Biochemist: The target is an OmpR/PhoB-type domain-containing protein from Bacillales: MYLDKDCYLDVSQEVLVKRGLRIHFSRIQFRILERLAQDICRPVSSEEIIAYAWGPHSLVSKDELYVYINRIRNRLEDNPKKPKYLLSVRGYGYILFQRVKDTDLLKKH

The starting binder is a nanobody, numbered sequentially: QLQLVESGGGLVQAGGSMRLSCAASRNILLYELGWHRQAPGKQRELVAKILLKSPTYADSVKGRFTISRDNTKNTVYLQMNSLKVEDTAVYYCAAESLIGDGKYWGQGTQVTVSS

Co-folded model of the target and the binder:
């Protein structure tokens, strides 16, 4: 899945390819990205993200999720303090944005 | 910039119903939307707000008013039932960005409830 023309999320290898560089995520970090990517460009609640990444009975807090979001941003974003892909949705959760046209990168086959 | 235009206000008898609409100039998906009101000589107060699918109401309107949104029409609604004279006010549409700092207001629409 392309997030940008030179930013590709490889689900099978659990890596981000950014400007030709392979960036590995921890299993939890990748599951967070995977859940957000399933609803690309649409907000996903903190509760849904936590349930997907840590399991439906997890006691992980929203504060702990925030720590993982920051770690992901440090690898994903050009400027983690001004994110363009992984944004907070105040009072709800997070959204993963795609900066490319769907017809340019995604084929329905 | 997000522009908001309210409509649907007017004169209604106590016990009656009225529906307010607020049309937005762009996509509203990532905004918290709300209605505030200001009666003469009083401060503006929150009436209802909606964060995605989750509404919140002032105690004075619970069970009588319903906020809803239609993201495909970029419109937010306030259904007002069992209206009271005390509901007489100018009603303002508001939008606050969930992913940034922007907050936007409409020009307001008058609602007058007669006994």

Structural biologist: All the structures and outcomes here are computed predictions, plausible but not confirmed by measurement.

Biochemist: What does the swap Leu30Trp do in the binder's CDR1?

Structural biologist: Leu30 rests against the target's Pro43, Ile95 and Phe97. Tryptophan is predicted to weaken binding greatly. No reliable bound arrangement emerges, so its contacts are unknown, but the indole may be too large for this hydrophobic patch.

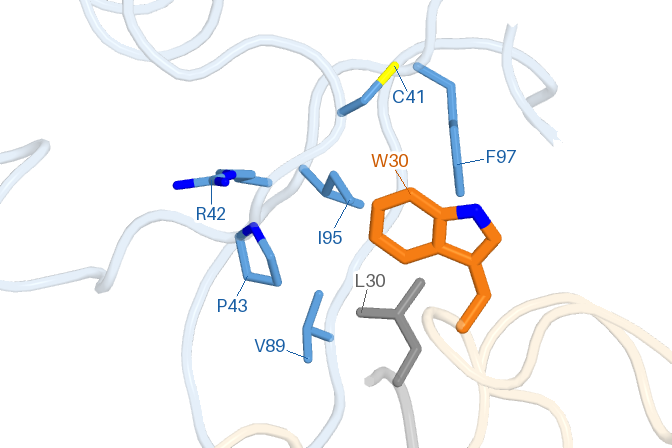
Leu30Trp, with the old side chain gray, the new one orange, and target residues including Pro43, Ile95 and Phe97 blue. In every panel, a dashed line is a polar contact in that particular model; the text counts only contacts that most of the models share.

Biochemist: And Leu51Asp/Leu98Ile?

Structural biologist: Leu51, in CDR2, touches target Gly91 and Tyr92. Leu98, in CDR3, touches target Val89 and shares a backbone-to-backbone hydrogen bond with Arg90. Computed binding goes down sharply, and the binder cannot be placed with confidence. Burying a charge or altering the branching could each be responsible.

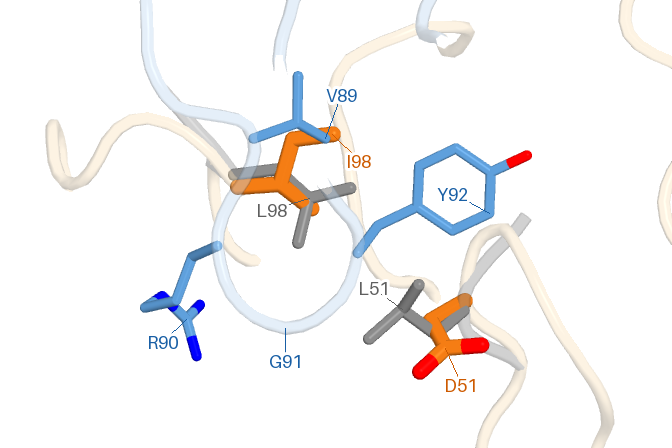
Leu51Asp/Leu98Ile laid onto the earlier design's pose, beside target Val89, Arg90, Gly91 and Tyr92.

Biochemist: How about Ile99Leu?

Structural biologist: Ile99, in CDR3, lies against the target's Leu87, Val89 and Phe97. This design is expected to be a much weaker binder, with no dependable pose. The two residues are isomers, so shape probably matters here as well as hydrophobicity.

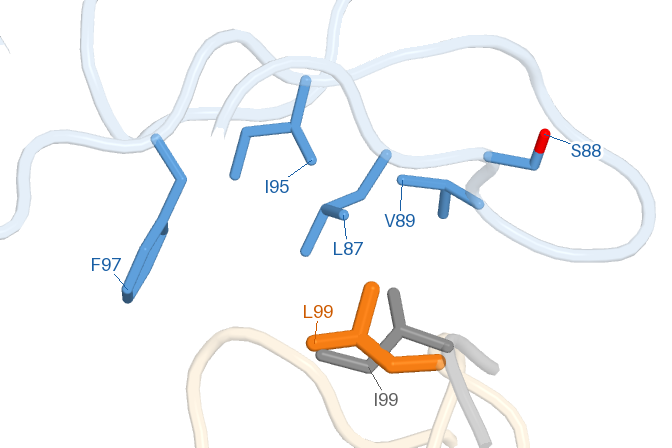
Ile99Leu near target Leu87, Val89, Ile95 and Phe97.

Biochemist: What happens with Leu29Asp/Glu96Phe?

Structural biologist: Leu29, in CDR1, only grazes target Cys41 and Pro43, while Glu96, in CDR3, leans on target Arg90 and forms a salt bridge with it. Predicted binding is greatly improved, and this design replaces the starting one as the baseline. Neither new residue keeps a steady hold on the target, so the contacts don't explain the gain, and neither swap can be credited alone.

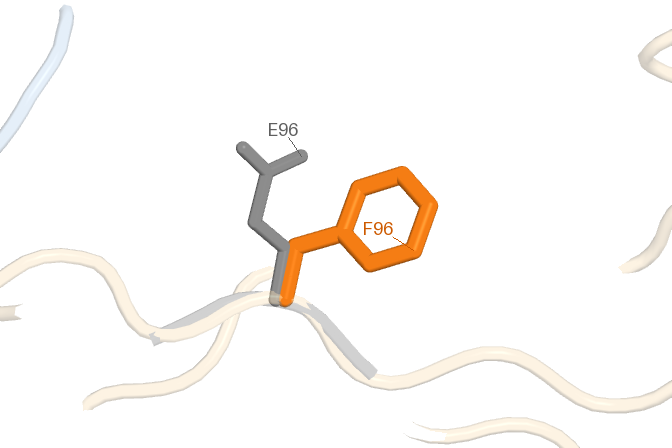
Glu96Phe, with the old binder laid onto the new pose and no target residue close enough to draw.

Biochemist: From that baseline, what does Leu52Phe do?

Structural biologist: Leu52, in CDR2, sits against target Pro43 and Tyr92. The design is predicted to bind much worse. Phenylalanine keeps both partners and also reaches target Val89, so touching more need not mean fitting better. The rigid ring may sit awkwardly there.

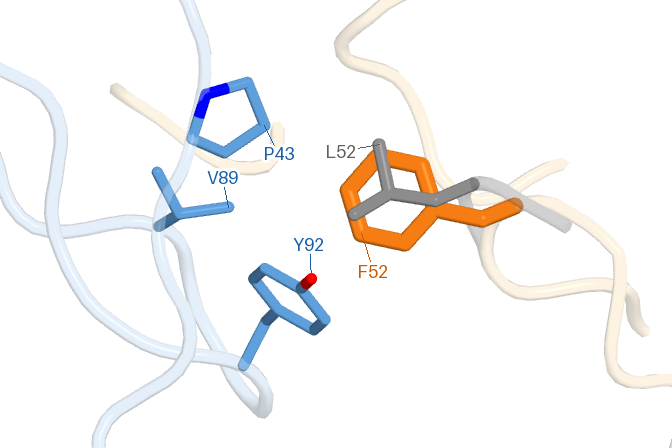
Leu52Phe with target Pro43, Val89 and Tyr92.

Biochemist: And Ser97Asp/Ile99Glu, in CDR3?

Structural biologist: Ser97 has a backbone hydrogen bond to target Arg90, and in this baseline Ile99 touches target Leu87 and Val89. Predicted binding is greatly reduced, leaving no trustworthy pose. A carboxylate on that nonpolar strand would probably be costly, though Asp97 may contribute too.

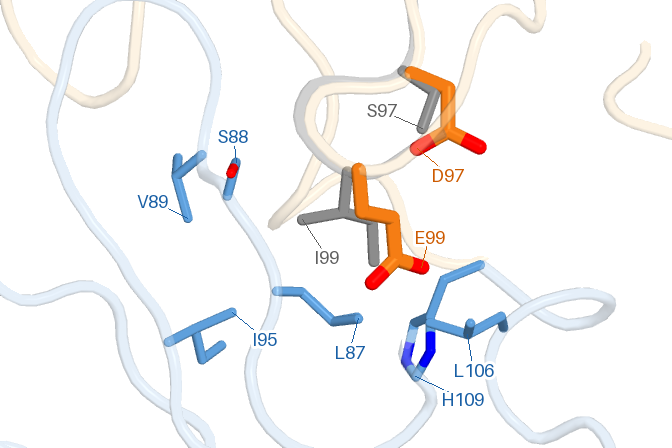
Ser97Asp/Ile99Glu laid onto the earlier design's pose, near target Leu87, Ser88, Val89 and Ile95.

Biochemist: What about Tyr31Phe?

Structural biologist: Tyr31, in CDR1, has no lasting contact with the target. Predicted binding is essentially unchanged, so the baseline keeps tyrosine. The pose shifts, but phenylalanine finds no steady partner either, suggesting that the hydroxyl matters little.

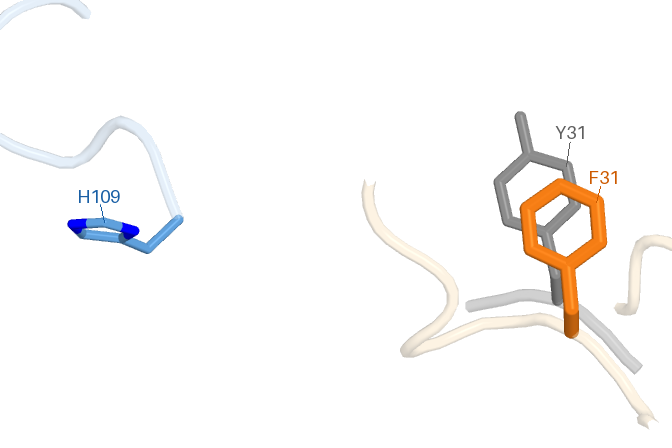
Tyr31Phe with target His109.

Biochemist: How does Leu52Phe/Ser97His fare?

Structural biologist: Leu52 meets target Pro43 and Tyr92, and Ser97 has its backbone bond to target Arg90. Computed binding falls steeply, and no convincing complex forms. Leu52Phe is already very damaging alone, so this says little about histidine.

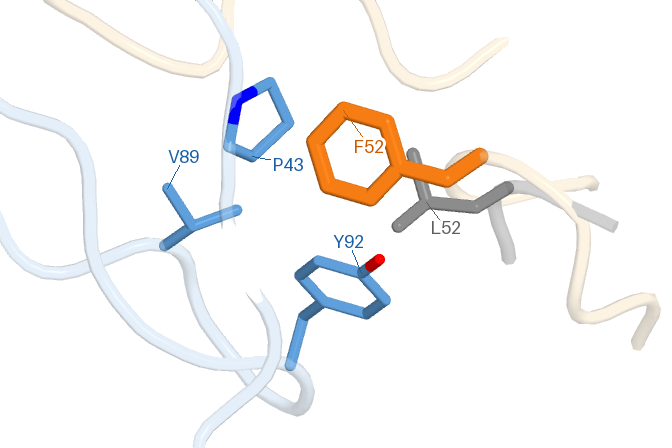
The Leu52Phe swap of this pair, with target Pro43, Val89 and Tyr92.

Biochemist: And Leu52Trp?

Structural biologist: It replaces the same leucine, against target Pro43 and Tyr92, and is predicted to weaken binding severely. The binder's placement becomes uncertain. As with phenylalanine, the likely trouble is a broad ring where a smaller aliphatic group fits.

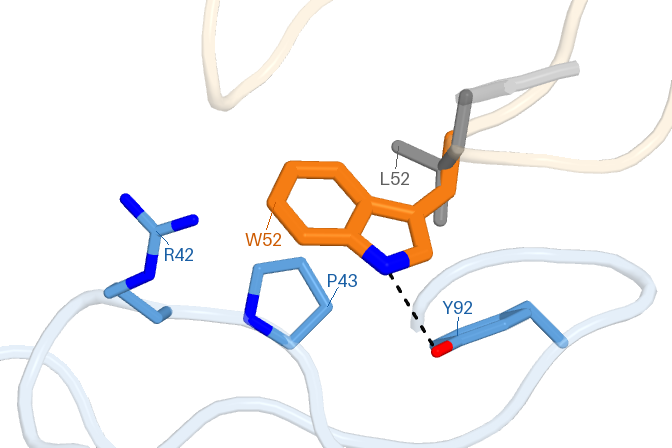
Leu52Trp beside target Arg42, Pro43 and Tyr92.

Biochemist: What does Leu98Phe do?

Structural biologist: In the baseline, Leu98 nestles against target Val89 and Arg90 and bonds to the Arg90 backbone. The design is expected to be a far weaker binder. It has no reliable pose, perhaps because the ring keeps the two backbones from pairing.

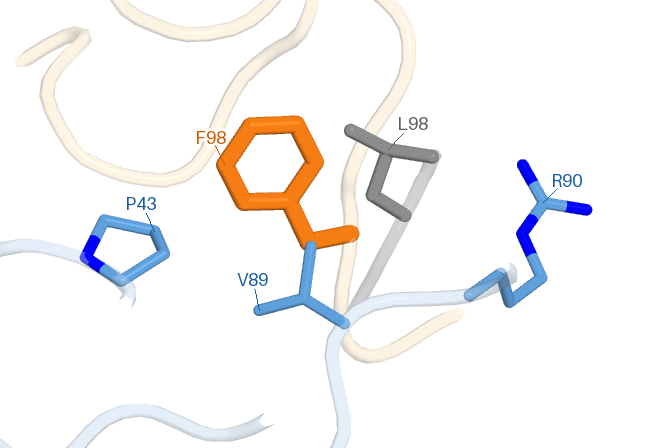
Leu98Phe with target Pro43, Val89 and Arg90.

Biochemist: How about Asn27Thr?

Structural biologist: Asn27, in CDR1, makes no persistent contact with the target. Computed binding stays about level, and the swap is not kept. Threonine has no steady partner either, which fits an exchange of small polar residues outside the interface.

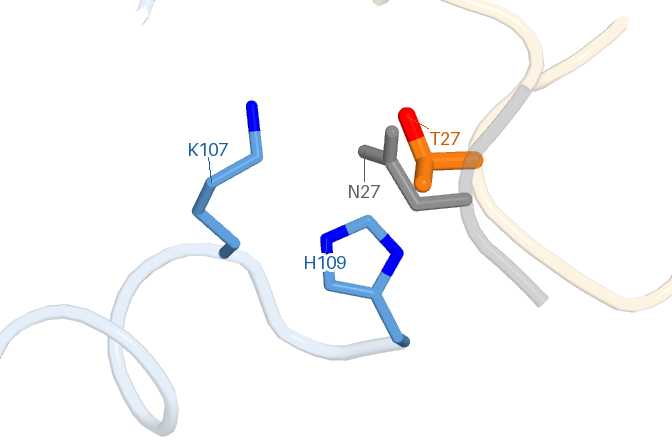
Asn27Thr with target Lys107 and His109.

Biochemist: And Asn27Leu/Leu51Trp?

Structural biologist: Asn27 lacks a regular partner, whereas Leu51 lies on target Gly91 and Tyr92. This design is predicted to bind far worse, with no clear docking position. I suspect tryptophan's bulk, since position 51 is at the interface, but neither swap appears alone.

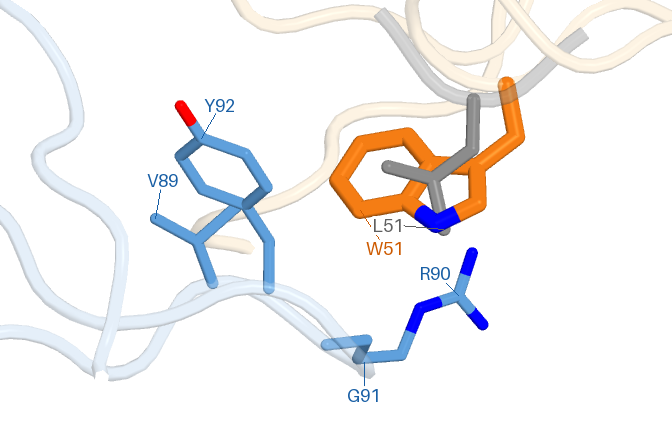
Leu51Trp beside target Val89, Arg90, Gly91 and Tyr92.

Biochemist: What about Leu52Phe/Leu98Phe?

Structural biologist: Leu52 touches target Pro43 and Tyr92, and Leu98 engages target Val89 and Arg90. Predicted binding is sharply reduced, and the pose is unresolved. Each ring is unfavorable separately, and neither appears to compensate for the other.

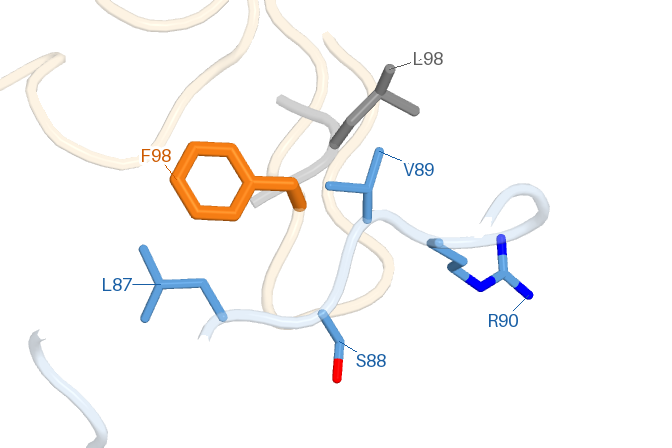
The Leu98Phe swap of this pair, with target Leu87, Ser88, Val89 and Arg90.

Biochemist: What happens with Leu52Tyr?

Structural biologist: The leucine's partners are again target Pro43 and Tyr92. Computed binding goes down a long way, with no credible pose. A hydroxyl seems not to offset the problem of an aromatic ring here.

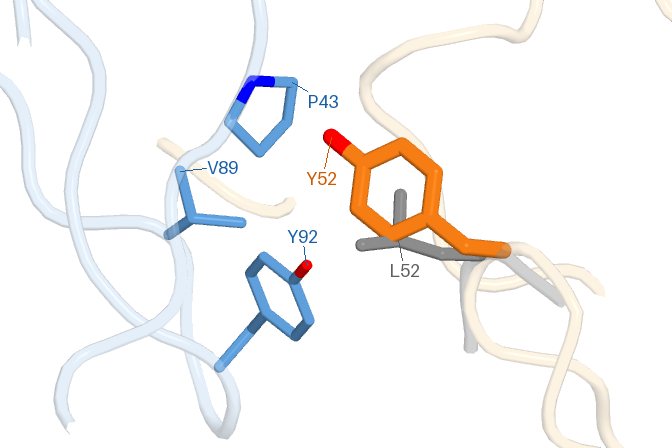
Leu52Tyr laid onto the earlier design's pose, near target Pro43, Val89 and Tyr92.

Biochemist: And Ile99Phe?

Structural biologist: Ile99 rests on the target strand at Leu87 and Val89. Phenylalanine is predicted to weaken binding greatly, and its contacts cannot be assigned. Taken with Ile99Leu, this suggests that the site prefers isoleucine's compact, beta-branched shape.

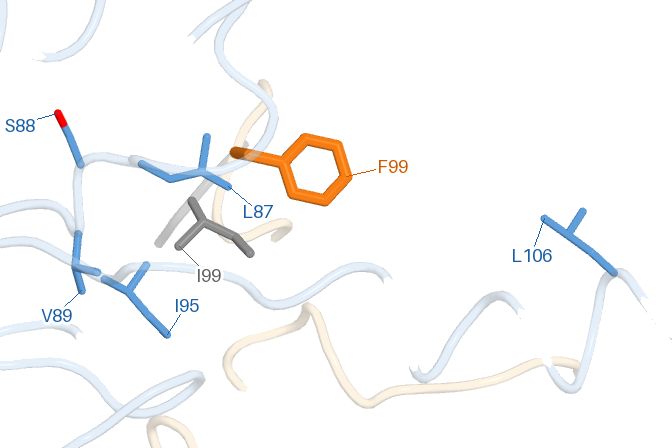
Ile99Phe near target Leu87, Ser88, Val89 and Ile95.

Biochemist: How about Leu52Ile?

Structural biologist: Leu52 contacts both Pro43 and Tyr92 on the target. The swap is predicted to strengthen binding, and joins Leu29Asp/Glu96Phe in the baseline. Ile52 keeps Tyr92 but not Pro43, and the binder's Leu51 also loses its contact with Tyr92. Those losses don't explain the gain, though branching nearer the backbone might favor a useful CDR2 conformation.

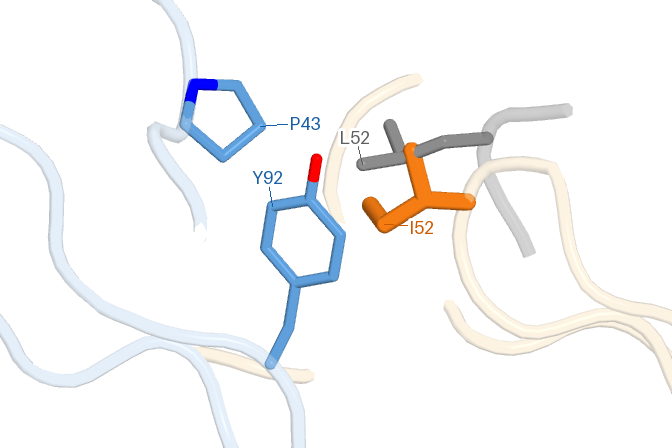
Leu52Ile with target Pro43 and Tyr92.

Biochemist: From there, what does Ile99Tyr do?

Structural biologist: Ile99 now touches target Leu87, Val89 and Phe97. The design is expected to be a much weaker binder and lacks a dependable pose. A large ring with a polar tip probably suits this nonpolar patch poorly.

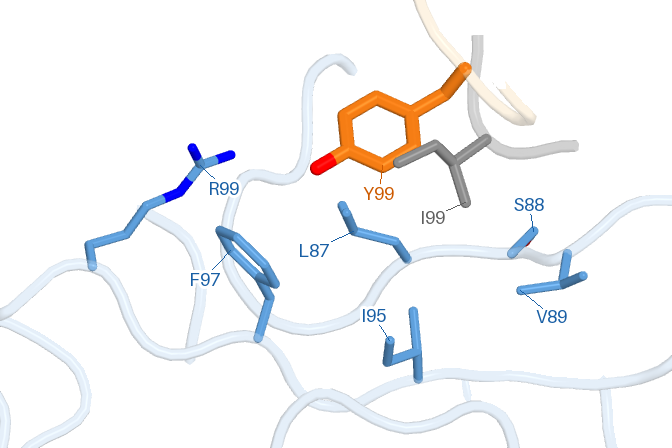
Ile99Tyr near target Leu87, Val89, Ile95 and Phe97.

Biochemist: And Leu98Val?

Structural biologist: Leu98 lies against target Val89 and Arg90, with its backbone bond to Arg90. Predicted binding is greatly reduced. Valine retains the bond and the Val89 contact but no longer rests against Arg90. Meanwhile, binder Ile99 loses target Leu87, and binder Ile52 gains target Pro43. Valine may be too short to seat CDR3 fully.

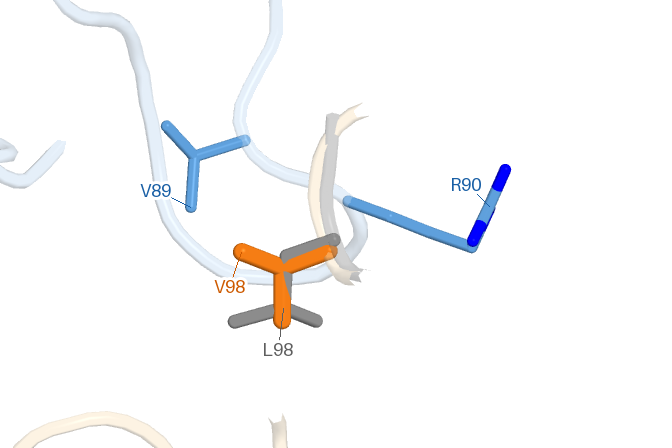
Leu98Val with target Val89 and Arg90.

Biochemist: Which design comes out best overall?

Structural biologist: The one carrying Leu29Asp/Leu52Ile/Glu96Phe: QLQLVESGGGLVQAGGSMRLSCAASRNIDLYELGWHRQAPGKQRELVAKILIKSPTYADSVKGRFTISRDNTKNTVYLQMNSLKVEDTAVYYCAAFSLIGDGKYWGQGTQVTVSS

It is predicted to bind far better than the starting nanobody, although confidence in its modelled interface is only moderate.

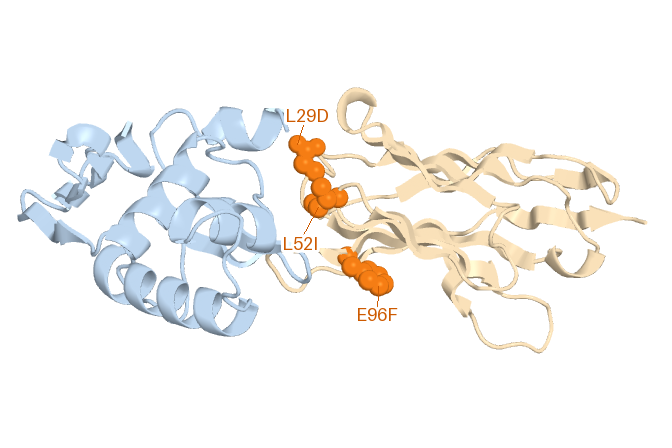
The whole final complex, with the target pale blue, the binder pale orange, and the Leu29Asp/Leu52Ile/Glu96Phe side chains as orange spheres.

Biochemist: So what does this target want from a binder?

Structural biologist: The predictions favor closely fitted aliphatic side chains, together with backbone hydrogen bonds from binder Ser97, Leu98 and Gly100 to target Arg90. Binder Leu30 covers target Pro43, Ile95 and Phe97. Position 98 favors leucine over valine or phenylalanine against target Val89 and Arg90. Position 99 favors isoleucine, even over leucine, against target Leu87, Val89 and Phe97.

In CDR2, Leu51 rests on target Gly91, and isoleucine is the best residue tried at 52, against target Tyr92. Binder Asp29 and Phe96 are favored as a pair, despite making no steady contact and giving up a salt bridge, while conservative swaps at 27 and 31 matter little.

The predictions argue against tryptophan at 30 and aromatic rings at 52, 98 and 99. Acidic residues at 51, 97 and 99, and tryptophan at 51, also look risky, though that evidence comes only from paired swaps.